A binder for this lipoprotein faces a mixed chemical problem. The site combines aromatic rings and small hydrophobic groups, which favor burial, with charged side chains that need water or a polar partner, all spread across a helix and neighboring strands.

Target sequence: MRPTRERLAAAGAVVLLALPGCGAGGDADGVPETATGSLEHLAGEVDCKPDIQTDAAELRQAICTNGDGRFVIATFATDRGQREWLNEAKDYGGSYLVGRKWVAVGEPKVVTALRGRLGGTVETGASHHSGSSGGGESEDAHSGHPMS

Starting minibinder, 94 residues: GKEELEKEIEKLKIGVMAFVPLLKTEKAREEGQELWDKIEKRAKKPDVDLDKLIEYVEKKASELMKKYPGDKILYENLNAIYSRLVRTVRRIKQ

Modelled complex:
Amino acid sequence: MRPTRERLAAAGAVVLLALPGCGAGGDADGVPETATGSLEHLAGEVDCKPDIQTDAAELRQAICTNGDGRFVIATFATDRGQREWLNEAKDYGGSYLVGRKWVAVGEPKVVTALRGRLGGTVETGASHHSGSSGGGESEDAHSGHPMS
Amino acid sequence: GKEELEKEIEKLKIGVMAFVPLLKTEKAREEGQELWDKIEKRAKKPDVDLDKLIEYVEKKASELMKKYPGDKILYENLNAIYSRLVRTVRRIKQ
Repeated sequence: MRPTRERLAAAGAVVLLALPGCGAGGDADGVPETATGSLEHLAGEVDCKPDIQTDAAELRQAICTNGDGRFVIATFATDRGQREWLNEAKDYGGSYLVGRKWVAVGEPKVVTALRGRLGGTVETGASHHSGSSGGGESEDAHSGHPMS
Repeated sequence: GKEELEKEIEKLKIGVMAFVPLLKTEKAREEGQELWDKIEKRAKKPDVDLDKLIEYVEKKASELMKKYPGDKILYENLNAIYSRLVRTVRRIKQ
């Protein structure tokens, strides 16, 4: 088993040897094998002592902070529960790392770093563009609905 | 009507649980969570007034966004909550 990702440059030399598994662990195309396990196990894999916010049979959710930043880990009892959760959460935007009955949510750079340790697939939530033409503001400007 | 609102509140809670922890400052996170708790409580009252609920959310979300103007996540998510609640209330009243 090889260490992950940032050593991929060495894997390029393996092309001649044609050993399929030797250089591929954690490159830009591949991910480490997607982690599985409890919320506590997943959090441990990324150096987080989880701050549990929800602890129910169908959904467990915790806040994490590690050297890469702040993120949320959620674990689900079923694949359907995971997908329903993702569909609702993604309506708010954000970056999501999706694994086997778990999701991590955070800034894109945090999600990228977590993928390097946990594997999984990145999904991006909806983008809201309100007032984008009004004076050339950045995407920081939403509609002013709540503003009186 | 009331069951539809409660269902929407539970869905909105999913977004809140995802975004509030990611707000920039501890104070913003505390106040964001506090605002959501108040929205949820009002929405779940047996005698909820749908128009007053929407007014409350609009006012309080606007106040919070003005207090933390640099928090992009807060801005995007409070607008999303408001927009979805307005849509749900409009549907209930049809």

Every structure here, and every gain, loss or tie in binding, is computed rather than measured.

At the start, the binder's first helix lies against target Trp85, Glu88 and Ala89 and continues to strand residues including Ile63, Arg70 and Val72. Its fourth helix meets target Glu88, Asp91 and Tyr92. Each round makes a swap in the parent sequence, meaning the best binder so far, and only an improvement is carried forward.

Round 1 tries p.Pro21Asp in the first helix, where proline rests against target Ile63 and Val72 and makes a backbone hydrogen bond to Arg70. Basically, the swap pushes predicted binding sharply downward. Aspartate keeps those contacts, but the binder shifts. Pressing a charge against hydrophobic side chains probably costs hydration, and the loss of proline's rigid ring may matter too.

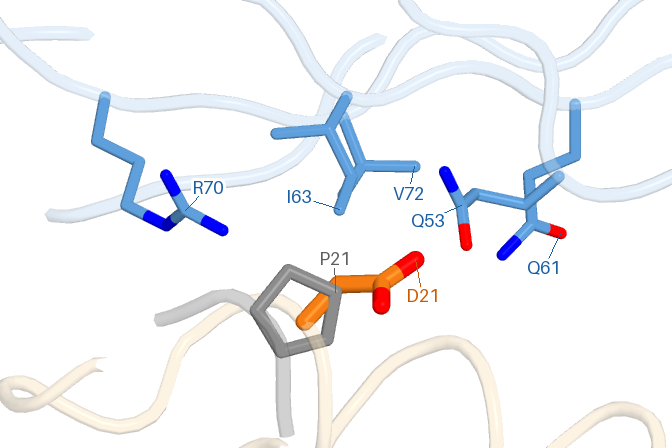
The p.Pro21Asp swap, with the old side chain gray, the new one orange, and target residues including Ile63, Arg70 and Val72 blue. Throughout, dashed lines are the polar contacts of just the one model drawn; some don't hold up in repeat predictions, and the text doesn't count them.

Round 2 makes p.Ile14Phe. This first-helix isoleucine nestles against target Trp85, Glu88 and Ala89. For p.Ile14Phe, the model expects binding to fall. Phenylalanine retains only Trp85, and the binder moves, rearranging its fourth-helix contacts around target Tyr92 and His128. The broad ring seems a poor match for the space isoleucine fills.

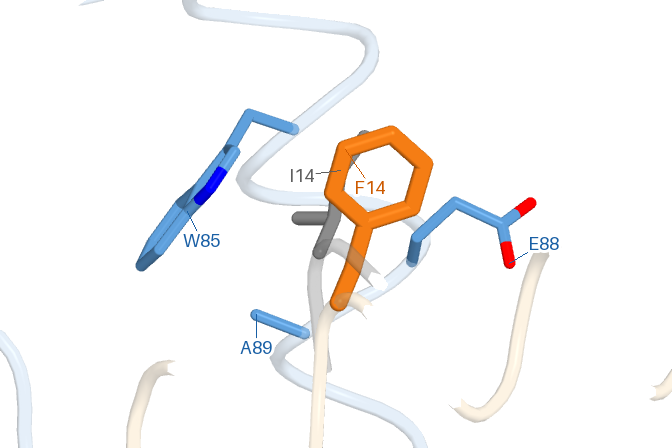
The p.Ile14Phe swap beside target Trp85, Glu88 and Ala89.

Round 3 tests p.Gly15Arg at the next position, where glycine only grazes target Tyr92. Think of it as a major downgrade to predicted binding. Arginine reaches target Ala89 and Tyr92, but the pose changes and binder Ile14 loses target Glu88. Having no side chain may be what lets glycine bring the helices close.

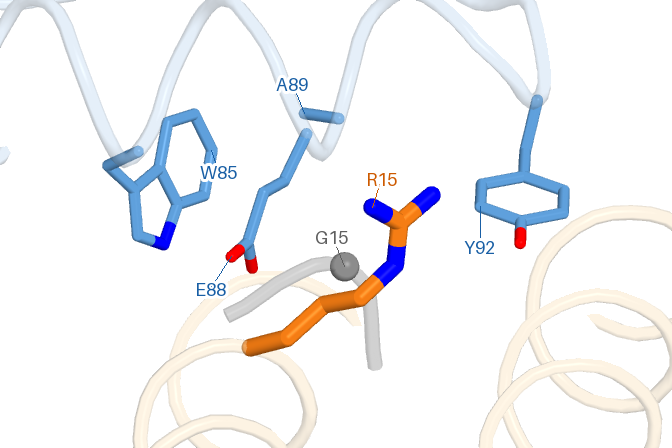
The p.Gly15Arg swap with target Trp85, Glu88, Ala89 and Tyr92.

Round 4 introduces p.Arg84Glu in the fourth helix, where arginine forms salt bridges with target Glu88 and Asp91. Once it is introduced, the design becomes a weaker binder in the model. Glutamate finds no lasting contact, and the binder repositions. The likely cause is charge reversal, which replaces attraction to an acidic patch with repulsion.

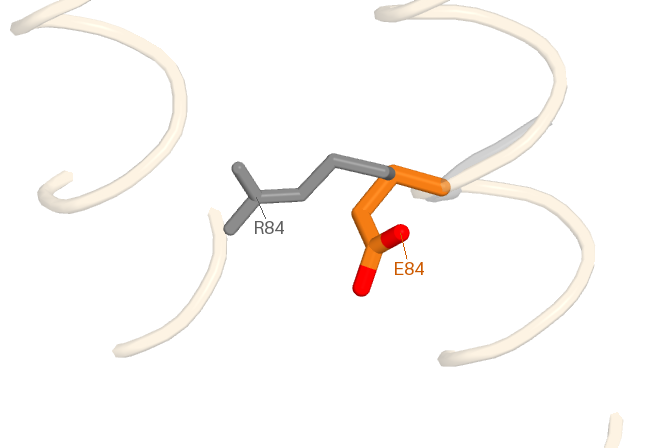
The p.Arg84Glu swap, with the old binder laid onto the new pose.

Round 5 brings p.Glu76Asp, shortening a fourth-helix side chain that has no stable hold on the target. Predicted binding by this variant resembles that of the parent sequence. Aspartate merely brushes target Tyr92. Keeping the same charge at the interface's edge apparently changes little, and the parent keeps glutamate.

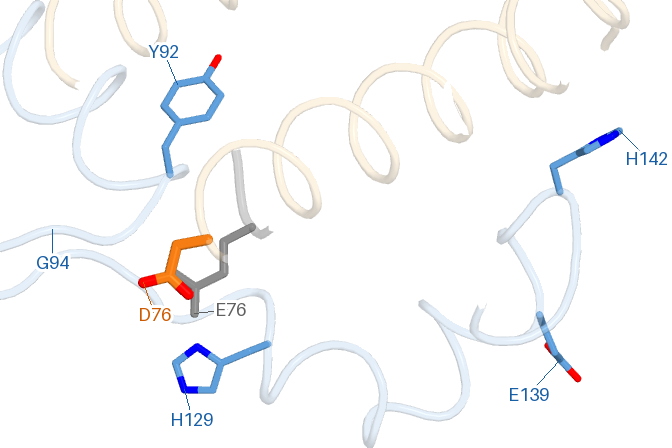
The p.Glu76Asp swap near target Tyr92, Gly94 and His129.

Round 6 tries p.Ile14Leu, returning to the isoleucine that meets target Trp85, Glu88 and Ala89. Introduced into the binder, it gives a computed affinity that is severely compromised. Leucine holds Trp85 and Glu88 but loses Ala89 as the pose shifts. These side chains are isomers, so shape is the likely issue: isoleucine branches closer to the backbone.

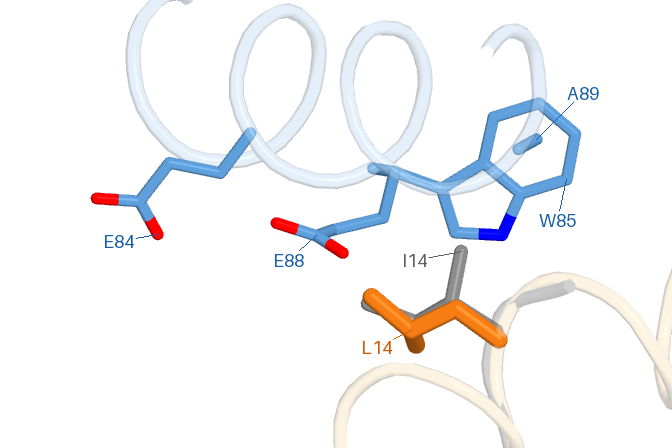
The p.Ile14Leu swap with target Glu84, Trp85, Glu88 and Ala89.

Round 7 tests p.Pro21Gln, replacing the proline that contacts target Ile63, Arg70 and Val72. Basically, this drives modelled binding far downward. Glutamine adds a hydrogen bond to Arg70 but gives up Val72. The binder shifts, separating its Met17 from target Gln61 and its Ala18 from target Trp85. Both charged and neutral polar replacements fare badly, suggesting that proline's compact, nonpolar ring helps seat the helix.

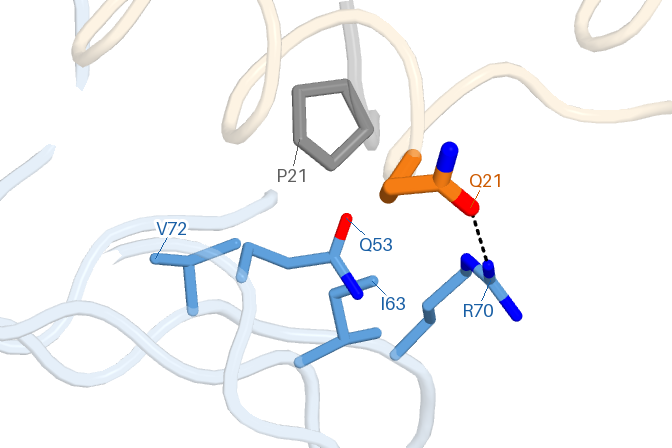
The p.Pro21Gln swap among target Gln53, Ile63, Arg70 and Val72.

Round 8 makes p.Met17His in the first helix. Methionine leans on target Gln53 and forms a backbone hydrogen bond to target Gln61. For this swap, the model expects binding to hold. Histidine loses Gln53 but preserves the hydrogen bond, so the side-chain contact probably contributes little. Methionine stays in the parent sequence.

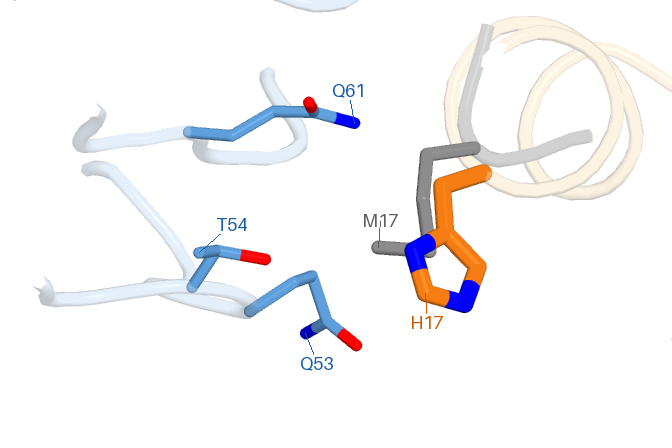
The p.Met17His swap beside target Gln53, Thr54 and Gln61.

Round 9 moves to the third helix with p.Ser62Lys. Serine hydrogen-bonds to the backbone of Met147 and Ser148, at the target's C terminus. Think of this swap as a predicted upgrade to binding. Lysine trades those bonds for packing against Met147. Its long hydrocarbon stem may suit methionine, though a chain end is often mobile and the explanation is tentative. Lys62 joins the parent sequence.

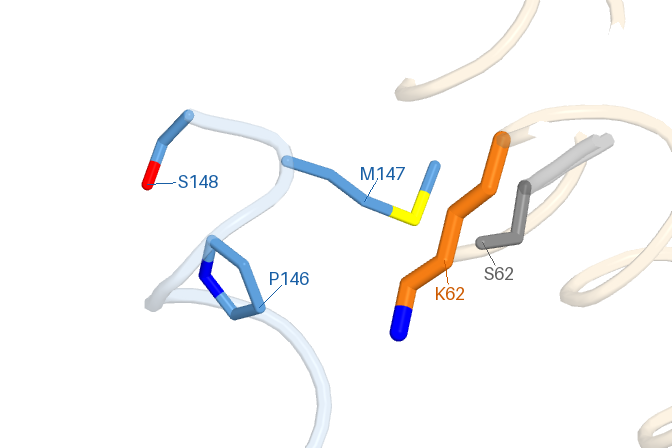
The p.Ser62Lys swap with target Pro146, Met147 and Ser148.

Round 10 tries p.Arg87Tyr, at a fourth-helix position with no persistent target contact. Once tyrosine is in place, the design is predicted to bind more weakly. Tyrosine finds no steady partner either, so the contacts do not explain the decline.

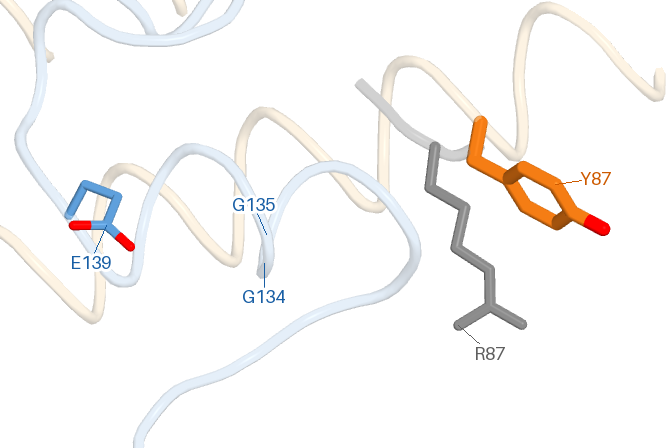
The p.Arg87Tyr swap near target Gly134, Gly135 and Glu139.

Round 11 introduces p.Glu58Tyr in the third helix, where glutamate lies against target Met147. Computed binding by this variant trails that of the parent sequence. Tyrosine still touches Met147, but binder Phe19 loses target Tyr96 and Val105, and binder Leu22 loses target Arg70. The cost may therefore come indirectly, through looser packing along the first helix.

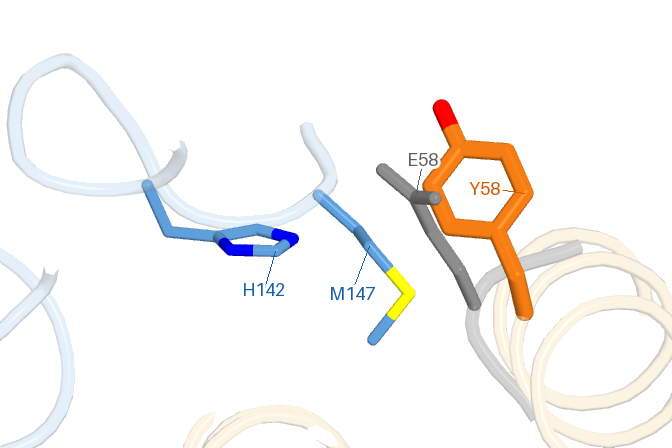
The p.Glu58Tyr swap beside target His142 and Met147.

Round 12 makes p.Gly15Leu, again replacing the glycine that skims target Tyr92. In the binder, it gives an expected affinity that is reduced. Leucine contacts target Ala89, but the pose moves: binder Lys11 loses target Glu88, and binder Ile14 loses both Trp85 and Glu88. Since leucine and arginine each disturb their neighbors, bulk looks like the shared problem.

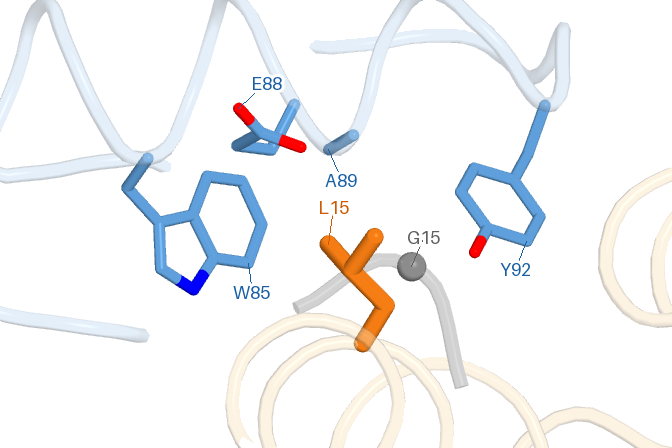
The p.Gly15Leu swap with target Trp85, Glu88, Ala89 and Tyr92.

Round 13 tests p.Leu12Lys in the first helix, where leucine makes a backbone hydrogen bond to target Tyr92. Basically, the swap sends predicted binding steeply downward. Lysine lies against Tyr92 without that bond, and binder Asn77 loses the same tyrosine. New contacts, including a salt bridge from binder Lys11 to target Glu88, do not compensate. A charge here may upset the nonpolar packing that arranges the binder around Tyr92.

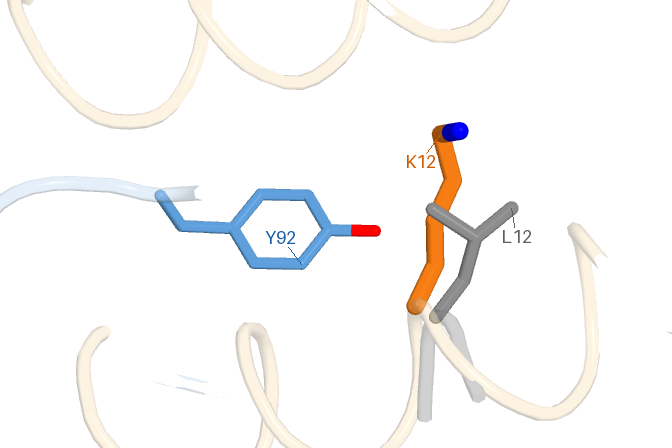
The p.Leu12Lys swap beside target Tyr92.

Round 14 brings p.Asn77Met to the fourth helix, where asparagine sits against target Tyr92. For p.Asn77Met, the model expects binding to rise. Methionine keeps that contact, binder Phe19 takes over target Ala89 from binder Ile14, and binder Tyr82 gains target Pro146. A flexible, sulfur-containing side chain plausibly covers an aromatic ring better than a polar amide does. Met77 is carried forward alongside Lys62.

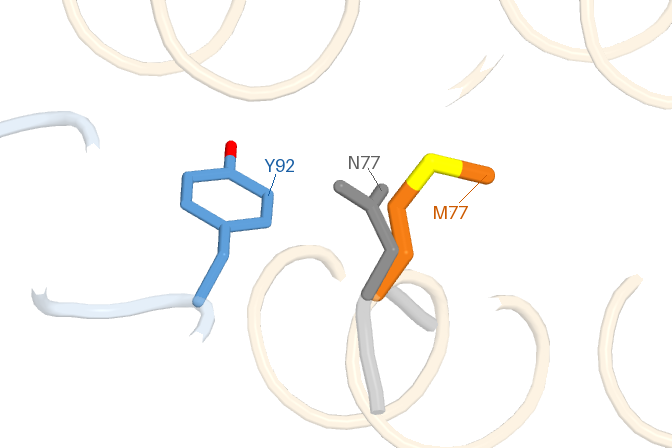
The p.Asn77Met swap beside target Tyr92.

Round 15 tries p.Leu22Ala. This first-helix leucine fits against target Arg70, Phe71, Val72, Val105 and Gly106. Once alanine is introduced, the design becomes a much weaker binder by prediction. Only a glancing contact with Arg70 remains, and binder Phe19 loses target Ala89. A methyl group is probably too short to fill this largely hydrophobic patch on the strands.

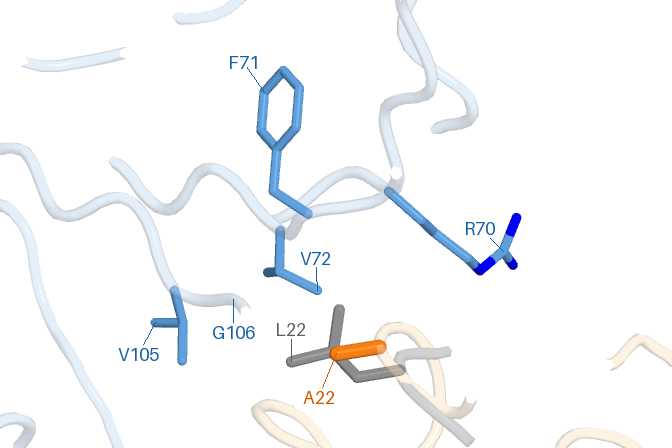
The p.Leu22Ala swap among target Arg70, Phe71, Val72, Val105 and Gly106.

Round 16 makes p.Ile14Met. In the current parent, isoleucine touches target Trp85 and Glu88. Modelled binding by the variant falls short of that of the parent sequence. Methionine keeps both partners and adds target Ala89, so contacts alone do not explain the loss. Taken with phenylalanine and leucine, it suggests that isoleucine's compact, beta-branched shape matters beyond hydrophobicity.

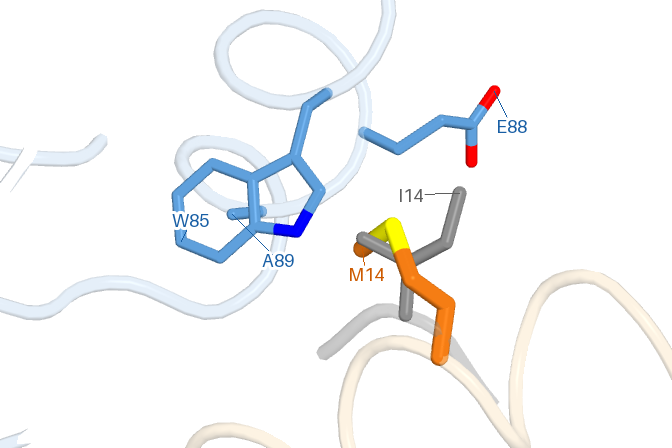
The p.Ile14Met swap with target Trp85, Glu88 and Ala89.

Round 17 tests p.Ala18Tyr, where a first-helix methyl group rests on target Trp85. Introduced into the binder, the swap leaves predicted affinity badly compromised. Tyrosine contacts target Gln61 and Trp85 and hydrogen-bonds to the latter. Other contacts appear too, but binder Ile14 loses target Glu88, and binder Phe19 loses target Ala89 and Val105. The large ring probably makes its contacts at the expense of its neighbors' fit.

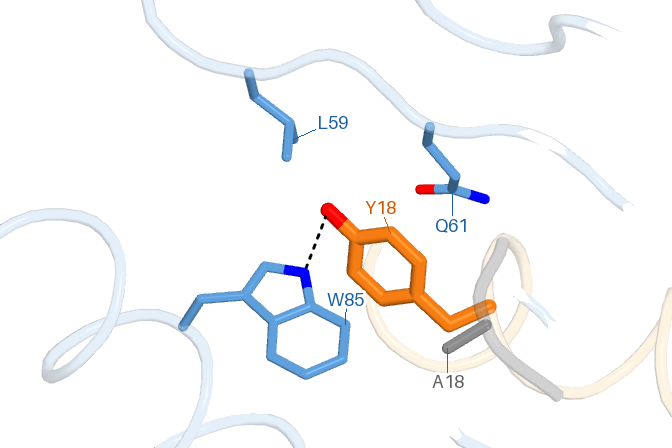
The p.Ala18Tyr swap near target Leu59, Gln61 and Trp85.

Round 18 introduces p.Leu12Met, revisiting the leucine with a backbone hydrogen bond to target Tyr92. Basically, the swap pushes computed binding upward. Methionine retains the bond, and the contacts show no clear reason for the gain. Unlike lysine it remains nonpolar, and it may settle into place more easily than leucine. Met12 enters the parent sequence.

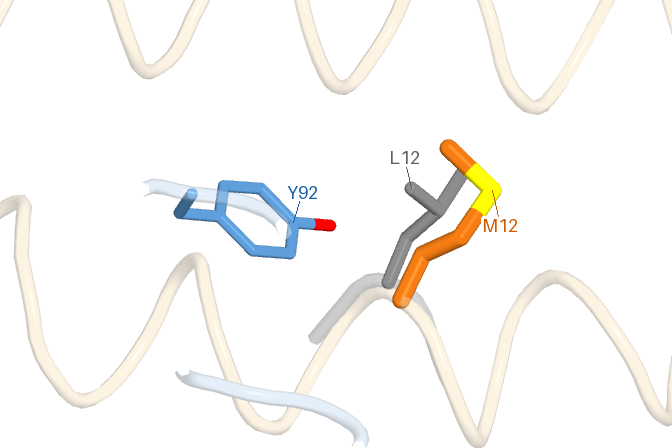
The p.Leu12Met swap beside target Tyr92.

The best design overall is p.Leu12Met/p.Ser62Lys/p.Asn77Met. Its predicted binding is far better than that of the starting design, and its interface is modelled with confidence.

Final sequence: GKEELEKEIEKMKIGVMAFVPLLKTEKAREEGQELWDKIEKRAKKPDVDLDKLIEYVEKKAKELMKKYPGDKILYEMLNAIYSRLVRTVRRIKQ

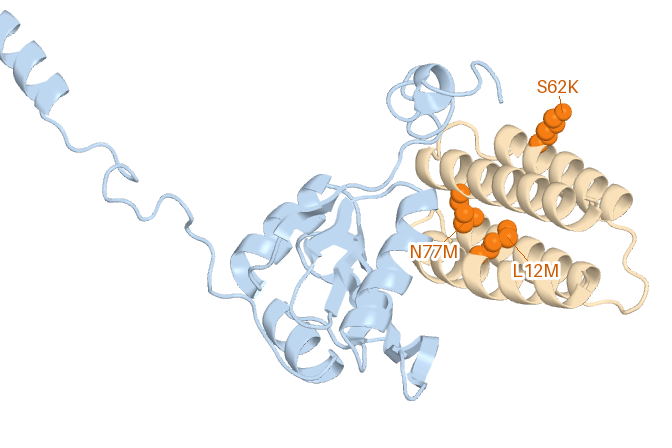
The final complex, with the target pale blue, the binder pale orange, and side chains that differ from the start as orange spheres.

The predictions favor a binder whose first helix fits closely across the target's helix and strands. Facing the target's helix, that means beta-branched Ile14 and small Ala18 against target Trp85, with glycine at binder position 15. Binder Phe19, never itself swapped, spans target Ala89, Tyr92, Gly93, Gly94, Tyr96 and Val105. On the strands, the favored residues are Pro21 against target Ile63 and Val72, and a full-sized hydrophobic Leu22 against the patch around target Phe71 and Val105.

Around target Tyr92, the predictions favor methionine at binder positions 12 and 77, while positively charged binder Arg84 pairs with target Glu88 and Asp91. Toward the periphery, they prefer lysine to serine at binder position 62, and tolerate histidine at 17 and aspartate at 76. They argue against bulk at binder positions 15 and 18, reshaping 14, polar replacements at 21, trimming 22, lysine at 12, an acid at 84, and tyrosine at 58 or 87. At this site, a new contact seldom makes up for disturbing the fit around it.